# Nanobody mutations against a DUF488 domain-containing protein

The target is a DUF488 domain-containing protein from unclassified Candidatus Rokubacteria.

Target sequence: MIRTKRIYEPGQIQDGNRVLVMRLWPRGIRKETVDLWLRDLGADPANIKAWKAGRLEWPEMRRRYLAGLRRPEAQASLAKLRALARLGRVTLLCSCEDETRCHRGLLKQALNRAPRRTQKHAGGTDP

Starting nanobody, numbered sequentially along the chain: QVQLVESGGGLVQPGRSLRLSCAASGYNVLFRKHAWYRQAPGKQRELVASINPLGETDYADSVKGRFTISRDNGKNTVYLQMNSLKPEDTAVYYCNVRSGDYWGQGTQVTVSS

Modelled complex:
């Protein structure tokens, strides 16, 4: 089960595996507060800055974040996170206040989908 | 309920080795970040080694190259292999899962000629 929480909210044992998904370590947070730091799943800081400054709208911020997940290093981190999520609860952490306007929410949605396999391509439907 | 039980401490001569064990119950050791801390008499508790759920490790400078943290998933146990022990390594060693949440009772390591 994949959950999300803001990094500045108190940690609880029920959070399970606590995974920070930020490119930069948040100020005022001790390293022992998280179980893993997967920085390749963080949003690009330049895009965050532009969005907060009003120079980037949320649909474009979302599109850029999701496109960035296709990079090999992000895919490797995503695979690790899927493997951990099969073993138990994972809580994704970042500093944003609003999950619905934040990459941790997008990541939660992506993790709840089964990976697309080429089963329809491998199933003998040659064009 | 999470429980941690350390064992493997003792009195040894300088240059010898010990392996500490931390048997965990109530959770899977693969799931959580673990650390070994130590506290010498009259000193503050200090981080010695840590291992995260991906198996990545970190060590205090004073023990790098001599100590190794590891896990045995079948036994749900975290280990600290301590080689080339020095009198300065004398301390009570504590196993910890996630900072401040759960601690073992500690195991004494004494390195003395």
């Amino acid at each position: 089960m994949i959950r999300t929480k803001r990094i500045y909210e108190p940690g609880q044992i029920q959070d399970g595996n606590r995974v920070l998904v930020m490119r930069l370590w948040p100020r005022g947070i001790r390293k022992e507060t998280v179980d893993l730091w997967l920085r390749d799943l963080g949003a690009d800081p330049a895009n965050i800055k532009a969005w907060k400054a009003g120079r980037l709208e949320w649909p474009e911020m979302r599109r850029r974040y999701l496109a960035g997940l296709r990079r090999p290093e992000a895919q490797a981190s995503l695979a690790k996170l899927r493997a951990l999520a099969r073993l138990g609860r994972v809580t994704l952490l970042c500093s944003c206040e609003d999950e619905t306007r934040c990459h941790r929410g997008l990541l939660k949605q992506a993790l709840n989908r089964a990976p697309r396999r080429t089963q329809k391509h491998a199933g003998g439907t040659d064009p | 309920q999470v429980q941690l039980v350390e064992s493997g401490g003792g009195l040894v001569q300088p240059g010898r080795s010990l392996r500490l064990s931390c048997a965990a119950s109530g959770y899977n050791v693969l799931f959580r970040k673990h650390a070994w801390y130590r506290q010498a008499p009259g000193k503050q508790r200090e981080l010695v080694a840590s291992i995260n759920p991906l198996g990545e490790t970190d060590y205090a400078d004073s023990v790098k190259g001599r100590f190794t943290i590891s896990r045995d998933n079948g036994k749900n146990t975290v280990y600290l292999q301590m080689n080339s022990l020095k009198p300065e390594d004398t301390a009570v060693y504590y196993c910890n899962v996630r900072s401040g949440d759960y601690w073992g009772q500690g195991t004494q390591v004494t390195v003395s000629s």

All structures and binding changes here are computational predictions, not experimental observations.

## Mutant 1: L54I and R98D

Per the model, L54I with R98D probably impairs recognition of the target. In the starting design, CDR2 Leu54 rests against the target's Leu36, Lys80 and Leu84, while CDR3 Arg98 grazes its Glu32 and Asp35. The mutant has no reliable pose. Aspartate may be repelled by those acids, or isoleucine's branching may fit poorly.

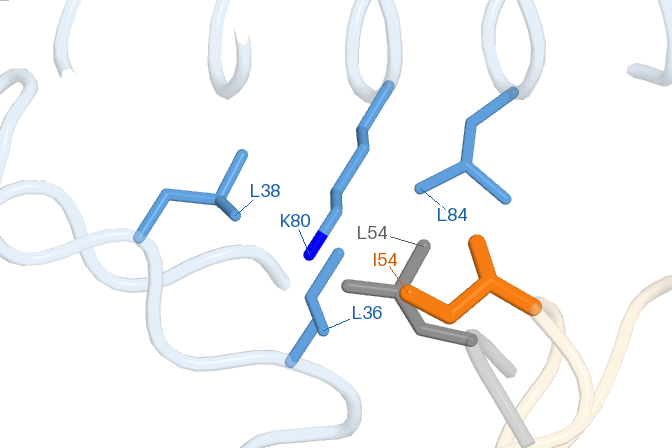
L54I beside target Leu36, Lys80 and Leu84, with the old side chain gray, the new one orange and target residues blue. The close-ups each come from a single predicted structure, whose polar contacts are dashed; the text counts only contacts that most of the models share.

## Mutant 2: R32E and R98I

The computed binding call for R32E with R98I is a loss. CDR1 Arg32 lies against target Ile13 and forms a salt bridge with Asp35. Glutamate would put like charges together there, a plausible reason that no dependable pose emerges, though Ile98 may contribute.

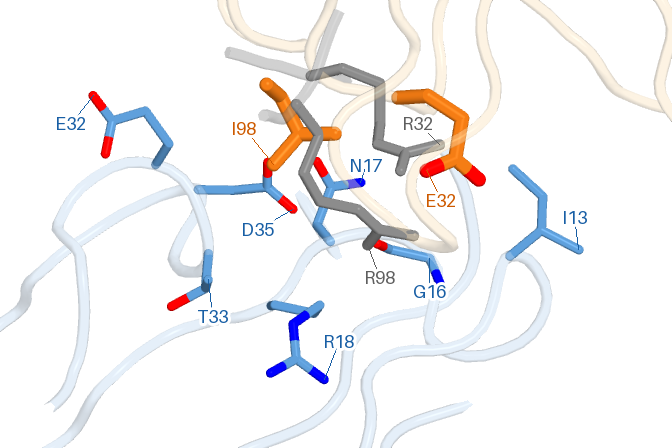
R32E and R98I with target Ile13, Glu32 and Asp35.

## Mutant 3: L54W

In simulations, the L54W variant is predicted to bind less favorably than the incumbent, still the starting design. Its placement is uncertain, but the large indole may not fit where leucine meets target Leu36, Lys80 and Leu84.

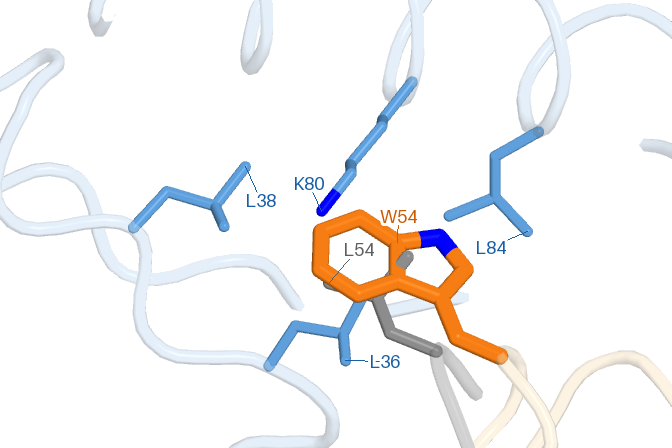
L54W near target Leu36, Lys80 and Leu84.

## Mutant 4: F31M and R98L

With the incumbent as the baseline, F31M with R98L greatly raises predicted affinity. CDR1 Phe31 contacts target Leu87 and Gly88 and makes a backbone hydrogen bond to Asn17. Met31 gives up that bond but nestles against all three, plus Leu84. Leu98 settles against target Glu32, and the binder's Arg32 and Pro53 gain packing on Asp35 and Leu84, respectively. A flexible side chain may suit the leucine patch better than a ring, but neither mutation can be credited alone. Both carry forward.

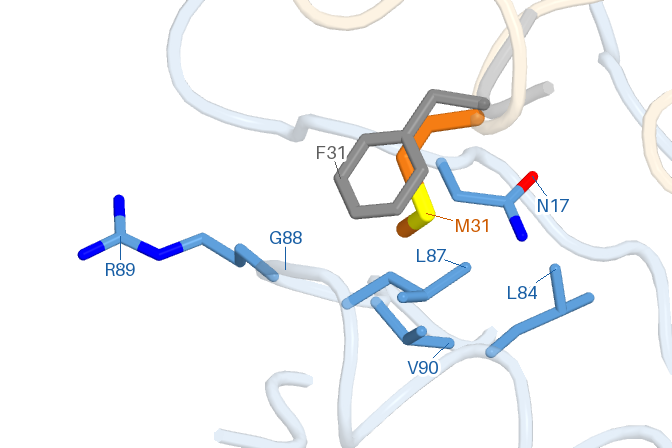
F31M among target Asn17, Leu84, Leu87 and Gly88.

## Mutant 5: P53R and L98M

Per the model, P53R with L98M probably impairs recognition severely. CDR2 Pro53 sits against target Asp35 and Leu84, and Leu98 against Glu32. The mutant cannot be placed confidently. Replacing a compact ring with a long, charged chain may disrupt the loop, although methionine's share is unknown.

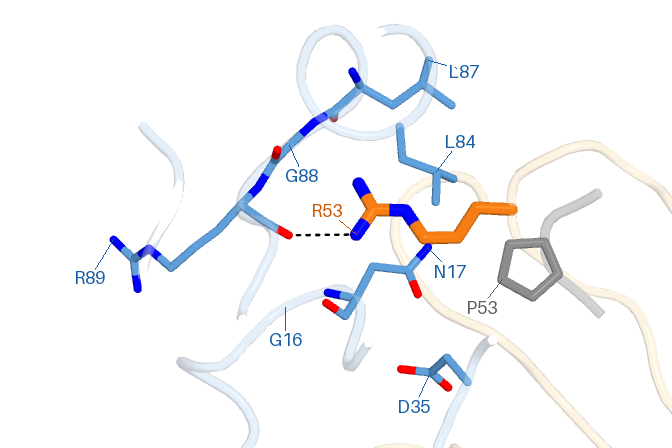
P53R near target Asn17, Asp35 and Leu84.

## Mutant 6: K33R and Y102L

The predicted binding call for K33R with Y102L is essentially no change. Like lysine, CDR1 Arg33 leans on target Asp35 and bonds to it through the backbone. CDR3 Leu102 only brushes target Ile13, where tyrosine packs. Possibly in compensation, the binder's Arg32 gains a hydrogen bond to the Ile13 backbone and its Ser99 meets target Thr33. The incumbent stays.

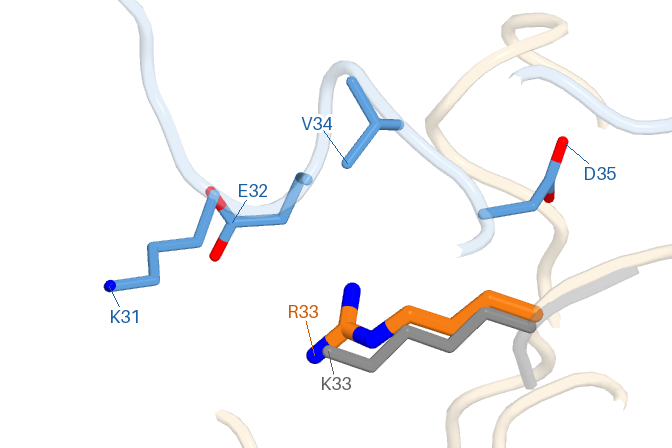
K33R beside target Val34 and Asp35.

## Mutant 7: L30H and Y102K

In simulations, the L30H/Y102K variant is predicted to bind less favorably than the incumbent. CDR1 position 30 trades a glancing contact with target Leu84 for one with Leu87, and Lys102 loses tyrosine's hold on Ile13. The binder's Arg32 again bonds to the Ile13 backbone, but more polar residues beside these hydrophobic surfaces may cost more than that returns.

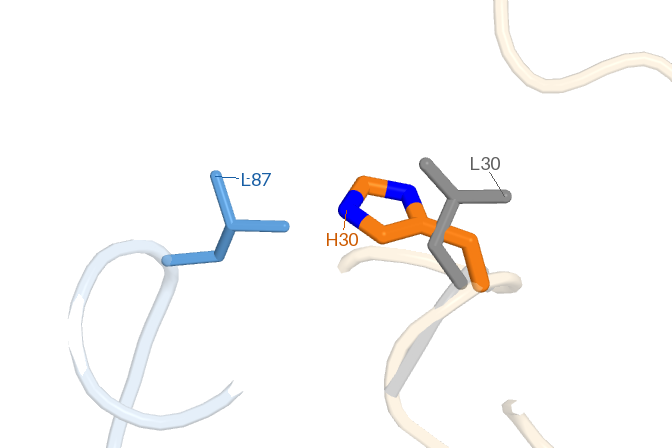
L30H next to target Leu87.

## Mutant 8: L30A and K33P

Relative to the incumbent, L30A with K33P sharply lowers predicted affinity, and no trustworthy pose results. Leu30 only skims target Leu84, whereas Lys33 holds Asp35 by packing and a backbone hydrogen bond. Proline lacks an amide hydrogen and restricts the loop, making it the likelier, though unproven, cause.

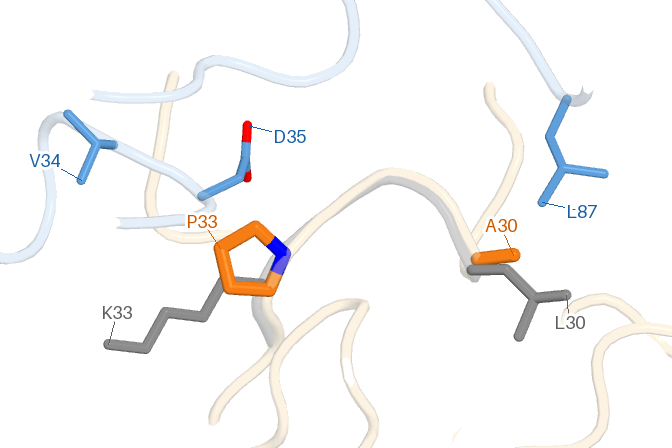
K33P and L30A laid onto the earlier design's pose, with target Val34, Asp35 and Leu87.

## Mutant 9: M31L

Per the model, M31L probably enhances recognition of the target. Leucine keeps methionine's contacts with target Asn17, Leu84, Leu87 and Gly88, and the binder's Arg32 adds a hydrogen bond to the Ile13 backbone. Leucine may fill the same patch while giving up less flexibility. This mutant becomes the incumbent.

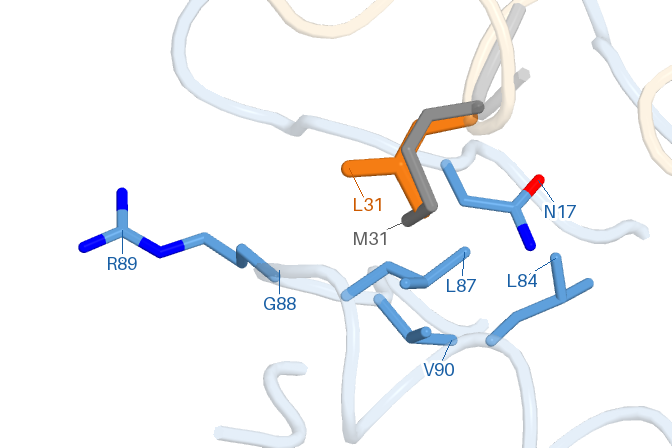
M31L among target Asn17, Leu84, Leu87 and Gly88.

## Mutant 10: R32K and K33N

The modelled binding call for R32K with K33N is about even. Lys32 retains arginine's salt bridge to target Asp35 and hydrogen bond to the Gly16 backbone, losing the bond to Ile13. Asn33 preserves the backbone bond and packing at Asp35. The main contacts survive, and the incumbent stays.

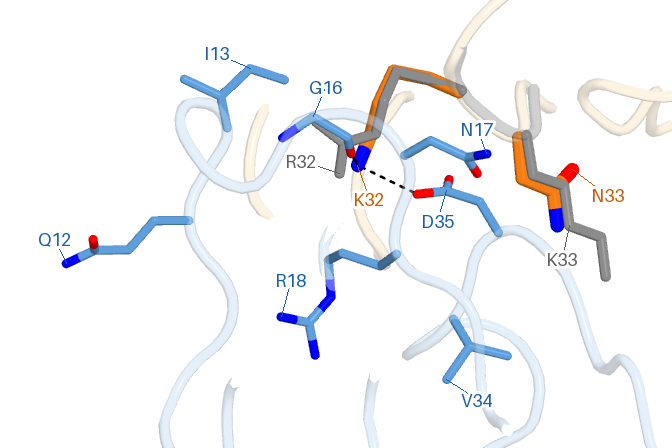
R32K and K33N with target Ile13, Gly16 and Asp35.

## Mutant 11: R32H and Y102L

In simulations, the R32H/Y102L variant is expected to bind about as favorably as the incumbent. His32 replaces the salt bridge to target Asp35 with a hydrogen bond, and lies against Ile13 and Gly16 without bonding to their backbones. Leu102 makes no lasting contact. A polar link to Asp35 may suffice, and the binder's Tyr102 again looks replaceable by leucine. Neither mutation is kept.

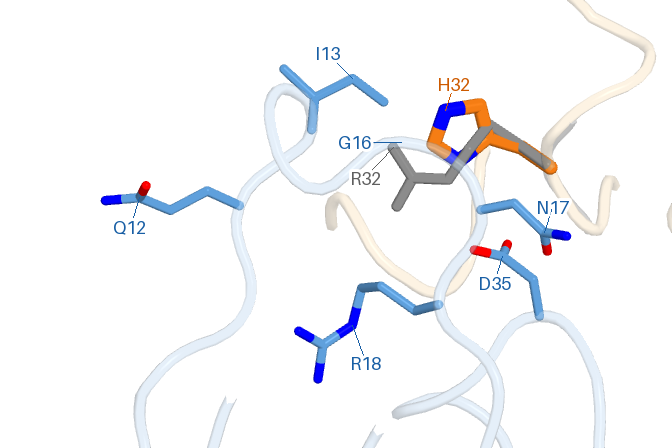
R32H near target Ile13, Gly16 and Asp35.

## Mutant 12: L98Q

L98Q keeps predicted affinity near the incumbent's baseline. Glutamine rests on target Glu32 as leucine does, suggesting that this contact does not require a hydrophobic residue. Leu98 remains.

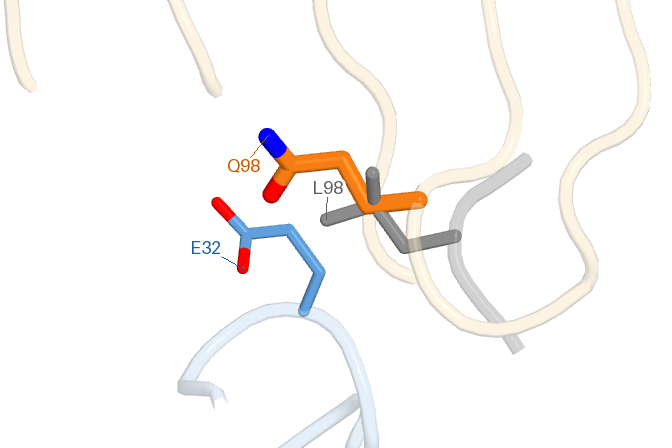
L98Q beside target Glu32.

## Mutant 13: L31G and L98G

Per the model, L31G with L98G probably weakens recognition drastically. Gly31 loses all of leucine's packing, leaving a backbone hydrogen bond to target Asn17. Gly98 merely grazes target Glu32, Thr33 and Asp35, and the binder's Arg32 stops packing on Asp35. A new bond from its Lys33 to the target's Lys31 backbone apparently cannot offset two missing side chains.

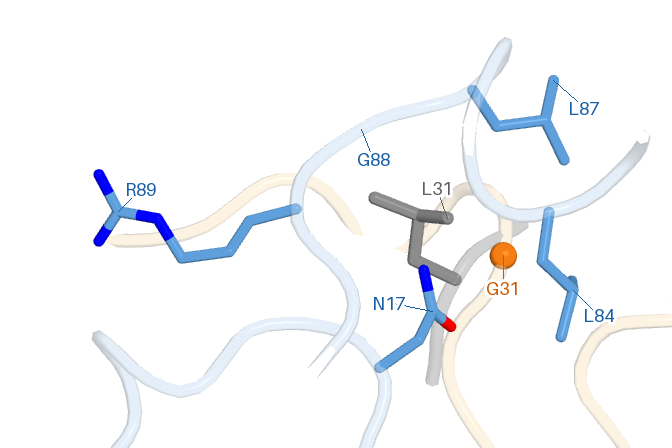
L31G with target Asn17, Leu84, Leu87 and Gly88.

## Mutant 14: K33G

The computed binding call for K33G is a large loss. The backbone bond to target Asp35 persists, but the packing goes. Although the binder's Pro53 picks up target Asn17, its Leu30 leaves Leu87 and its Leu31 leaves Asn17 and Leu84. A side chain at position 33 therefore seems to help seat the neighboring CDR1 residues.

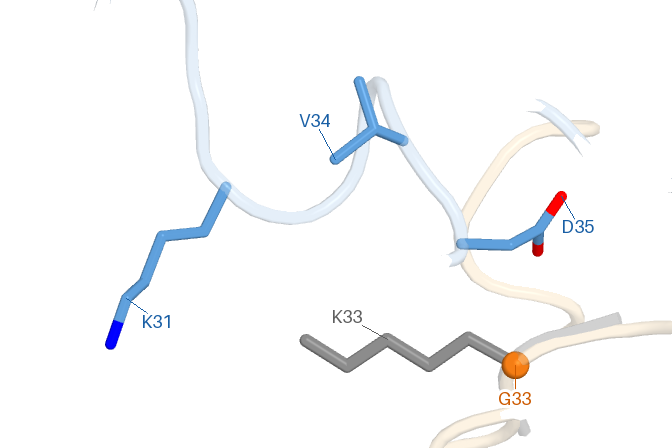
K33G near target Lys31, Val34 and Asp35.

## Mutant 15: R32K

In simulations, the R32K variant is predicted to bind more favorably than the incumbent, and it takes that place. Lysine keeps the salt bridge and packing with target Asp35 and the Gly16 backbone bond, while dropping the Ile13 bond and Gly16 packing. These contacts do not explain the gain. Comparison with mutant 10 suggests that K33N cancels the benefit there.

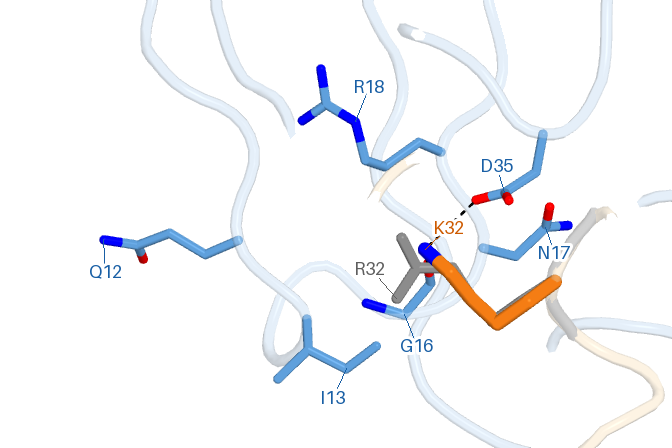
R32K with target Ile13, Gly16 and Asp35.

## Mutant 16: K32F

Against the incumbent's baseline, K32F steeply lowers predicted affinity. Phenylalanine lies against target Ile13, Gly16 and Asp35 but forms neither the salt bridge nor the hydrogen bond, and the binder's Leu31 loses target Leu84. Unlike histidine, this ring offers the carboxylate no polar partner, which likely explains the cost.

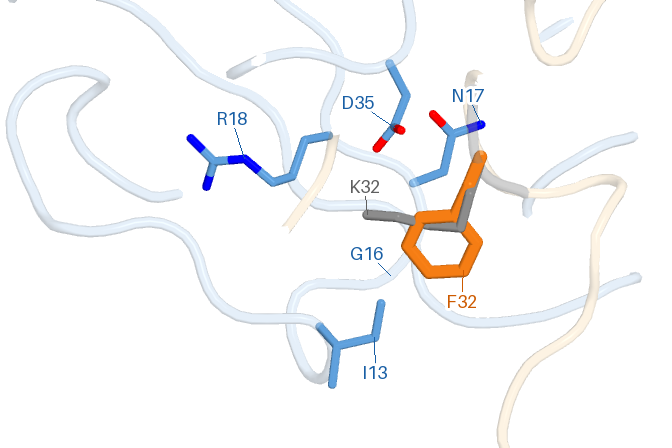
K32F near target Ile13, Gly16 and Asp35.

## The final design

The best design is mutant 15, carrying F31L, R32K and R98L. It has a confidently modelled interface and is predicted to bind far better than the start.

Final sequence: QVQLVESGGGLVQPGRSLRLSCAASGYNVLLKKHAWYRQAPGKQRELVASINPLGETDYADSVKGRFTISRDNGKNTVYLQMNSLKPEDTAVYYCNVLSGDYWGQGTQVTVSS

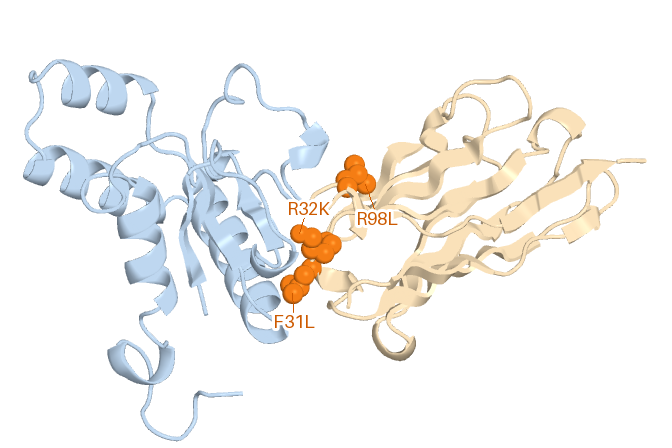
The final complex, with the target pale blue, the binder pale orange and side chains that differ from the start as orange spheres.

## What this target wants

The predictions favor an interface centered on CDR1. Binder position 31 does best with an aliphatic side chain, leucine over methionine, against target Asn17, Leu84, Leu87 and Gly88. Position 32 needs a hydrogen-bond donor for target Asp35, preferably lysine, with its salt bridge. Position 33 needs a side chain to pack on Asp35 alongside its backbone bond. Lysine serves, and arginine and asparagine keep those contacts.

In CDR2, the predictions favor retaining Pro53 against target Asp35 and Leu84, and Leu54 against Leu36 and Lys80. CDR3 looks more tolerant: leucine or glutamine at 98 covers target Glu32, and Tyr102, on target Ile13, can give way to leucine in the pairs tested.

The clearest things to avoid are phenylalanine at 32, glycine at 33 and tryptophan at 54. Disfavored only in pairs, and so less certain, are acids at 32 or 98, glycine at 31 or 98, proline at 33, arginine at 53, and polar residues at 30 and 102.